The target was the BEN domain-containing protein from Cotesia glomerata.

Target sequence: MISRKWPFFRYEVEIGHEGSGVLVSRAQWETANSRNSFQNMAVSLVSSLFENEVLLASNLRGGKSRIDKNAQRKPGLDATIISAITETVKNKFPADYKRTLFGMAINNHLTDLRRKNKVAAAAVADAAVGDEGQNQQG

Starting minibinder sequence: MTEEERERLEEERMQELRRQVNEKLAQISDEVFSKHEDAYDEYIQHPDDPEKNPIFAKKLLSELDSN

Folding the sequences together gives this model.
Amino acid sequence: MISRKWPFFRYEVEIGHEGSGVLVSRAQWETANSRNSFQNMAVSLVSSLFENEVLLASNLRGGKSRIDKNAQRKPGLDATIISAITETVKNKFPADYKRTLFGMAINNHLTDLRRKNKVAAAAVADAAVGDEGQNQQG
Amino acid sequence: MTEEERERLEEERMQELRRQVNEKLAQISDEVFSKHEDAYDEYIQHPDDPEKNPIFAKKLLSELDSN
């Protein structure tokens, strides 16, 4: 462990309830806190707290119990982190917050990330097919 | 139809259905949504599958229209 947190400098901001253990950098907090809706704030915090590779491999509620325990290894996003994000946006936008819209915003973000990743992969594959697929017709 | 055209049409269909789902979810209460959350979860598991995504989107929309 190379870095140590300074007790007099708040490089990190704890979100959610006191003691949640969920920390973002001051810059990440300022970005999230500058959003004008709970949806945008939630997506900003999700982007800050999860690596893109985790987001591409996860669903929001993937940790749900499944009748098929074998095929569904797509993990849910960490529930402690998601709960802290939920509390944070509810506290700032209490009149606007709706659980349905919160989940929708996050899932739309995950969908957009997956579509961007799929487009990038298809562009690479299309370049390869273009070399050999001169005679292909849709 | 080229493969590019087919992919474009498939994406347009999924985007349109996503817009419809988003619009419907914005109109319902959290209590109503909770009753259909399993159908929603099925829908979101296939965000980039042009065969399954429309099927689950339409099933979800049908459930939400009935209540």

All structures and effects on binding described here came from a prediction model, not from laboratory measurement.

Round 1 combined two binder substitutions, E37->Q in helix 2 and H46->Y in the following loop. E37 had formed salt bridges with target R61 and R99, while H46 had no consistent contact. The pair was predicted to strengthen binding and became the parent. Q37 hydrogen-bonded to both arginines, and Y46 grazed target S65 and A71. A neutral amide could apparently serve these arginines, but neither substitution could be credited alone.

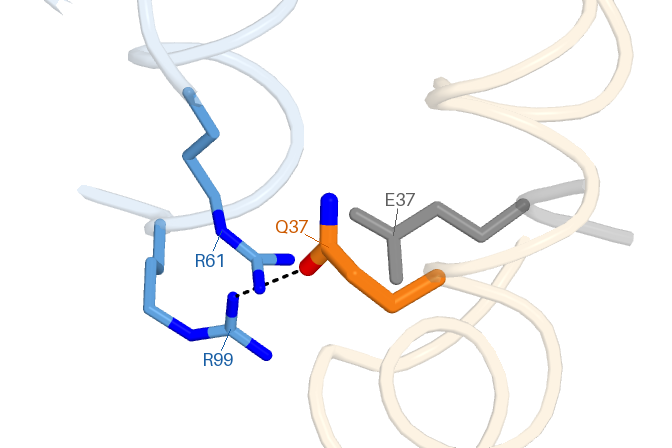
E37->Q beside target R61 and R99, with the old side chain gray, the new one orange and target residues blue. The close-ups each come from a single predicted structure, whose polar contacts are dashed; the text goes by what most predictions agree on, which may be fewer bonds.

Round 2 made E42->W in helix 2, where the glutamate had hydrogen-bonded to the backbone of target R66 and paired with R73. By the model, the variant was less likely to bind, and it was dropped. W42 lay against target S65 and I67, while binder F56 lost I67 and Q37 lost its bond to target R99. The ring's added surface probably could not repay the missing polar interactions.

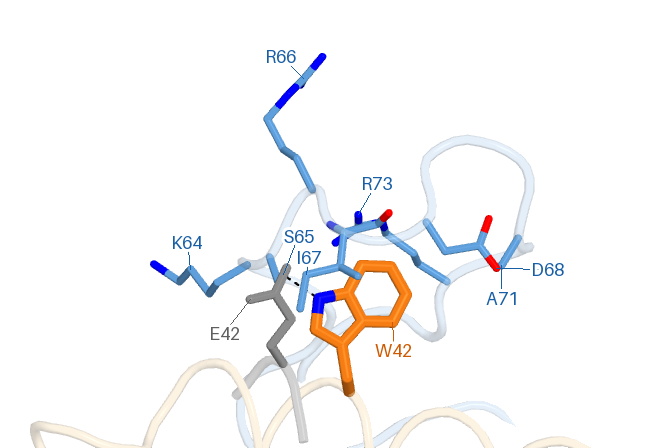
E42->W among target S65, R66, I67 and R73.

Round 3 tried E42->K, replacing the same partner of target R66 and R73. This was predicted to be strongly deleterious, and the parent stood. The model could not place the binder reliably, plausibly because a positive charge now faced an arginine-rich loop.

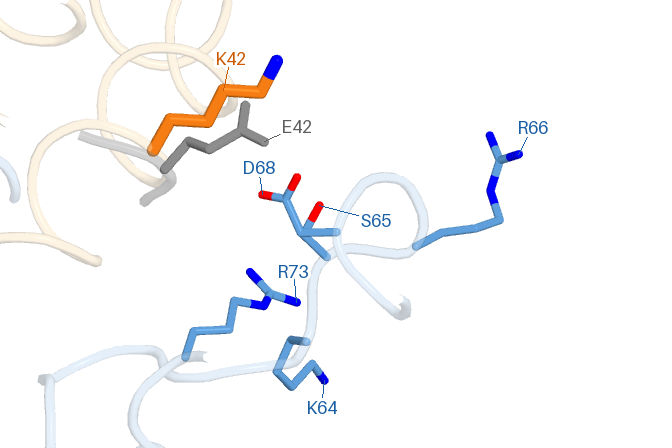
E42->K near target S65, R66 and R73.

Round 4 paired M14->A in helix 1 with I44->M in helix 2. M14 had made no lasting contact, and I44 had rested against target N59 and N107. Predicted binding weakened greatly, so neither was kept. A14 stayed clear of the target, M44 retained N107 and made a backbone hydrogen bond to N59, and binder P47 shifted from target T111 to K74. These changes did not readily explain so large a loss.

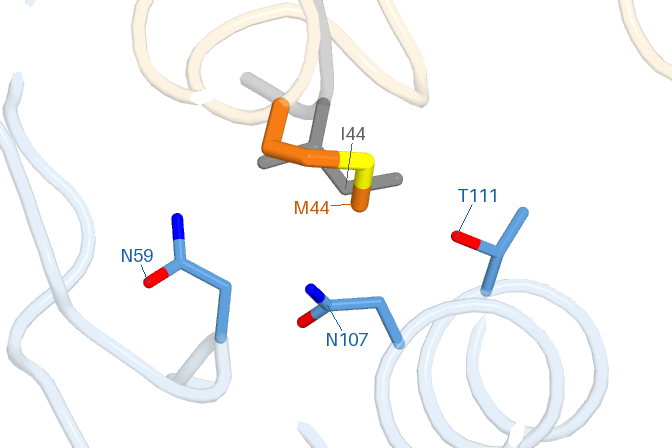
I44->M beside target N59, N107 and T111.

Round 5 introduced A26->R in helix 1 and F33->L in helix 2. A26 had only brushed target K98 and L101, and F33 had leaned on T100. The model judged the variant less likely to bind, leaving the parent unchanged. R26 reached target L101 and M104, and L33 kept T100, but binder Q45 lost its bond to target K74. Either added positive charge near a basic surface or the smaller side chain at 33 could have been responsible.

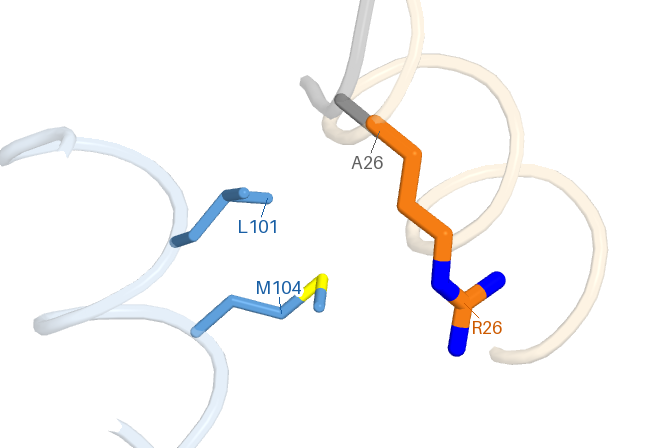
A26->R next to target L101 and M104.

In round 6, Y40->L replaced a helix 2 tyrosine that lay against target N107 and hydrogen-bonded to it. The substitution was predicted to weaken binding severely and was discarded. No dependable binding arrangement emerged. Leucine lacks both the ring and the hydroxyl, so either might have been what this site needed.

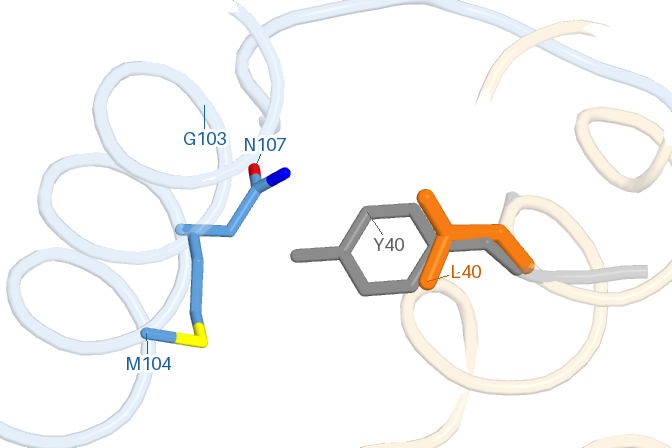
Y40->L laid onto the parent's pose, near target G103, M104 and N107.

Round 7 shortened a helix 2 side chain with Q45->N. The glutamine had run alongside target R73 and hydrogen-bonded to the backbone of K74. This variant was much less likely to bind, by the model, and was set aside. N45 only skimmed target N59 and K74. With the same amide on a side chain one carbon shorter, it probably fell short of the backbone.

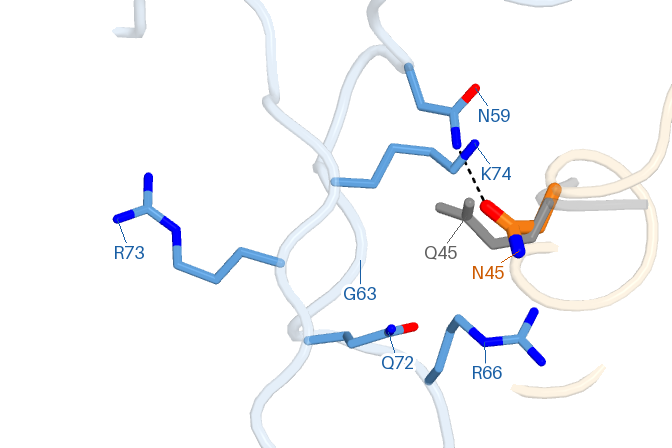
Q45->N near target N59, R73 and K74.

Round 8 tested Q45->V at the same contact with target R73 and K74. The predicted effect was strongly deleterious, and Q45 stayed. V45 settled against target G63 and K64 instead, and a new salt bridge from binder D48 to target R114 did not compensate. Together with round 7, this suggested that the position needed both length and a polar tip.

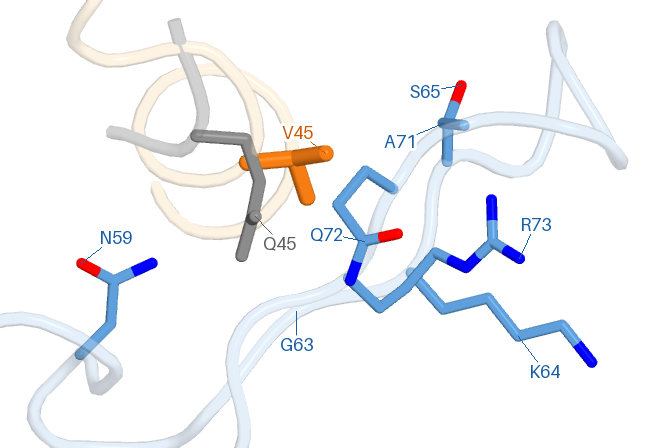
Q45->V near target G63, K64 and R73.

Round 9 made D30->S at the start of helix 2. The aspartate had hydrogen-bonded to the backbone of target R99 and T100 and to the T100 side chain. The model made binding far less likely, so D30 was retained. The variant's position on the target was uncertain. A carboxylate suits the exposed backbone NH groups at the start of a target helix, and a short, neutral serine probably could not reproduce that network.

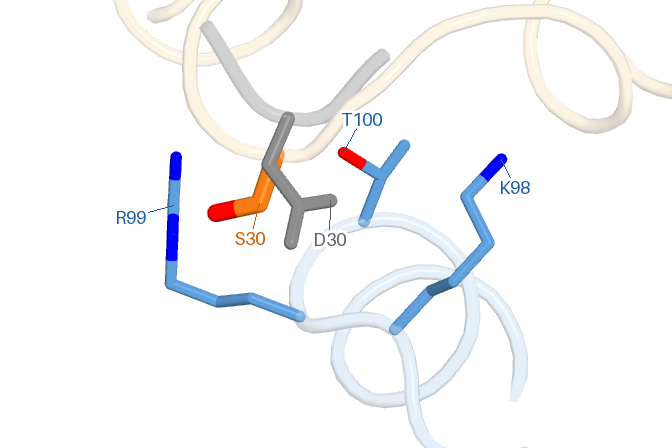
D30->S laid onto the parent's pose, beside target K98, R99 and T100.

Round 10 turned to helix 1 with N22->R, where the asparagine had touched target M104 and hydrogen-bonded to N108. A large weakening of binding was predicted, and the substitution was rejected. The model found no convincing complex. A long, charged arginine was likely a poor fit where a compact amide had met the target helix.

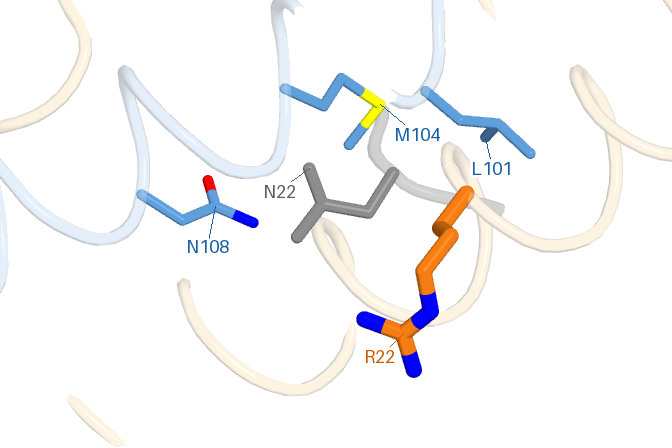
N22->R near target L101, M104 and N108.

In round 11, P47->Y replaced the loop proline that sat against target T111. It was predicted to be highly deleterious and was not carried forward. Y47 still touched T111 and binder D48 paired with target R114, but the salt bridges from binder E11 to target R115 and binder R18 to target D112 disappeared. A bulkier residue without proline's backbone constraint may have altered how the loop and helix 1 sat on the target.

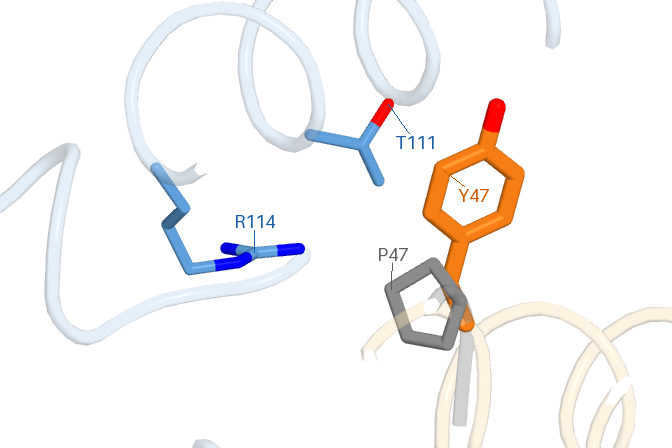
P47->Y beside target T111 and R114.

Round 12 revisited the contact with target R66 and R73 through E42->H. By the model, the binder became much less likely to bind, and the parent was kept. H42 touched target I67, while binder Q37 and Q45 lost their hydrogen bonds to target R99 and K74. Like tryptophan and lysine, histidine offered no negative charge to this basic loop, a plausible common cause.

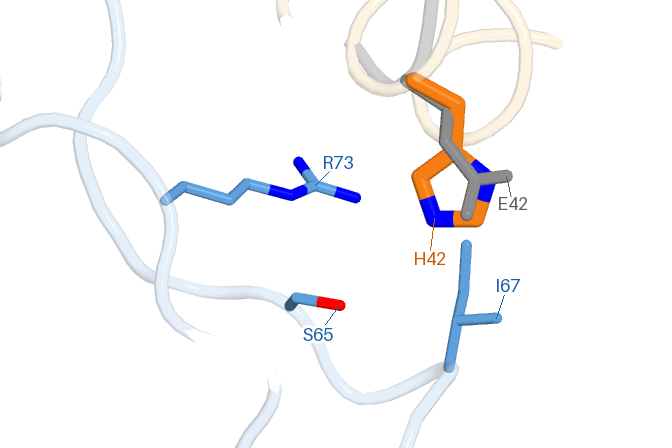
E42->H near target S65, I67 and R73, with the parent laid onto the variant's pose.

Round 13 made R18->N in helix 1. The arginine had contacted target N108 and formed a salt bridge with D112, while lying close to the like-charged R115. The substitution was predicted to be beneficial and joined Q37 and Y46 in the new parent. N18 only grazed target R115. Binder D48 now lay against R115, which lost its salt bridge to binder E11, and binder F33 regained target R99. Relief of repulsion near R115 may have outweighed the loss of the D112 pairing.

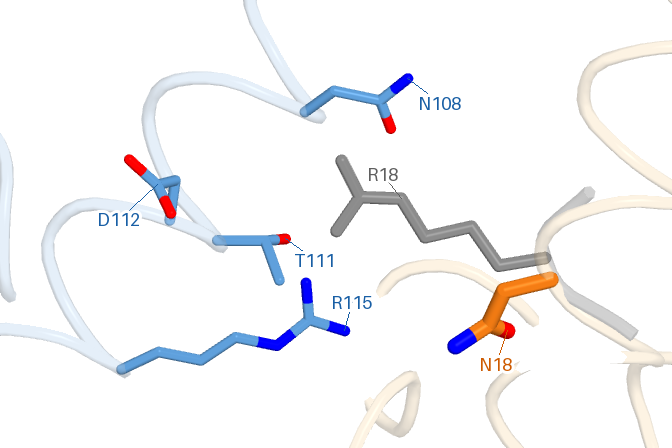
R18->N among target N108, T111, D112 and R115.

Round 14 tried L25->F in helix 1, where leucine had nestled against target T100 and M104. Binding was predicted to weaken sharply, so L25 remained. F25 kept both neighbors, yet the distant binder residues E42 and F56 lost target I67. The larger ring may have tilted the binder away from that loop.

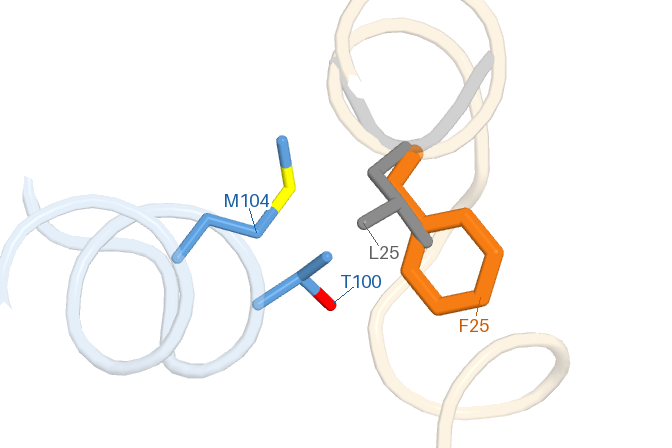
L25->F against target T100 and M104.

Round 15 combined Q37->E with I44->M. Q37 had touched target R61 and hydrogen-bonded to R99, and I44 had rested on N107. The pair was far less likely to bind, by the model, and was abandoned. E37 formed a salt bridge with R99 but lost R61, while M44 kept N107. Methionine at 44 had now appeared in two heavily penalized variants, which made it suspect, although it was never tested alone.

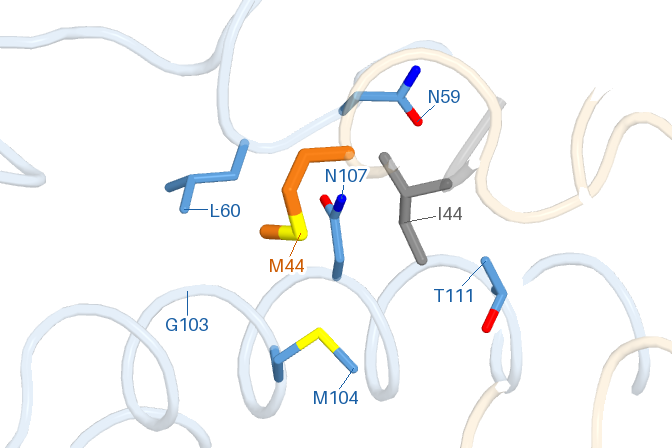
I44->M near target N59, M104, N107 and T111.

Round 16 brought together E42->V and Q45->L. In this parent E42 lay against target I67, and Q45 still engaged R73 and the K74 backbone. The model predicted a strongly deleterious effect, and neither was adopted. V42 kept I67 and binder Y46 gained a hydrogen bond to target D68, but L45 made only glancing contacts. Losing the polar groups at 42 and 45 fitted the earlier pattern, though their shares could not be separated.

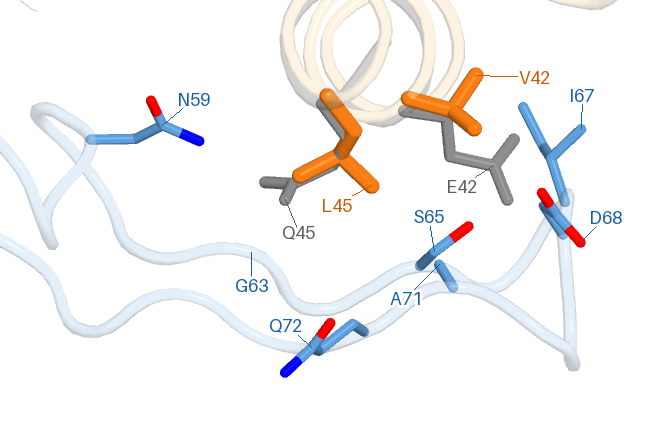
E42->V and Q45->L near target N59, S65, I67 and D68.

Round 17 paired E42->L with Y46->V. E42 had contacted target I67, and Y46 had just reached A71. Much weaker binding was predicted, and the parent again stood. The model could not settle on a placement for the binder. Removal of the acid at 42 was a plausible cause, but a contribution from position 46 could not be excluded.

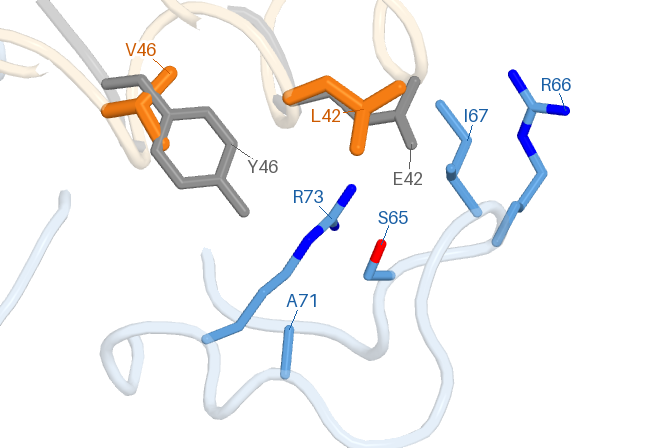
E42->L and Y46->V laid onto the parent's pose, near target R66, I67, A71 and R73.

The best design overall came from round 13 and carried R18->N, E37->Q and H46->Y. Its interface was modelled with confidence, and it was far more likely to bind than the starting design, by the model.

Final minibinder sequence: MTEEERERLEEERMQELNRQVNEKLAQISDEVFSKHQDAYDEYIQYPDDPEKNPIFAKKLLSELDSN

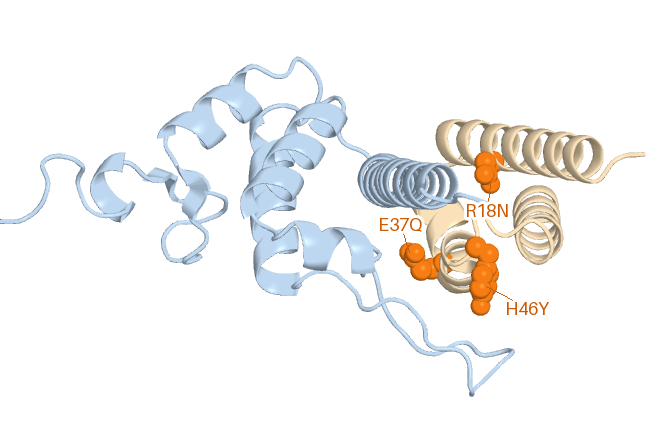
The whole final complex, with the target pale blue, the binder pale orange and side chains that differ from the start shown as orange spheres.

The predictions favored a binder that met this basic target with acids and amides of the right reach, supported by closely fitted hydrophobic contacts. Along the target helix, they favored an aspartate at binder position 30 for R99 and T100, a leucine at 25 for T100 and M104, a compact amide at 22 for N108, a tyrosine at 40 for N107 and a proline at 47 for T111. Near target R115, neutral asparagine was preferred to arginine at 18. At the target loop, the model favored glutamate at 42, near R66, I67 and R73, and a full-length glutamine at 45 for the K74 backbone.

Q37, Y46, F33 and I44 were also in the favored design, but were only ever varied alongside another position. Other binder contacts went untested: the I28 backbone with target K98, S34 with R99, D41 with R61, D48 with R115 and F56 with I67. The predictions argued against adding positive charge at the interface, enlarging the residues at 25 and 47, and shortening or removing the polar groups at 30, 40, 42 and 45.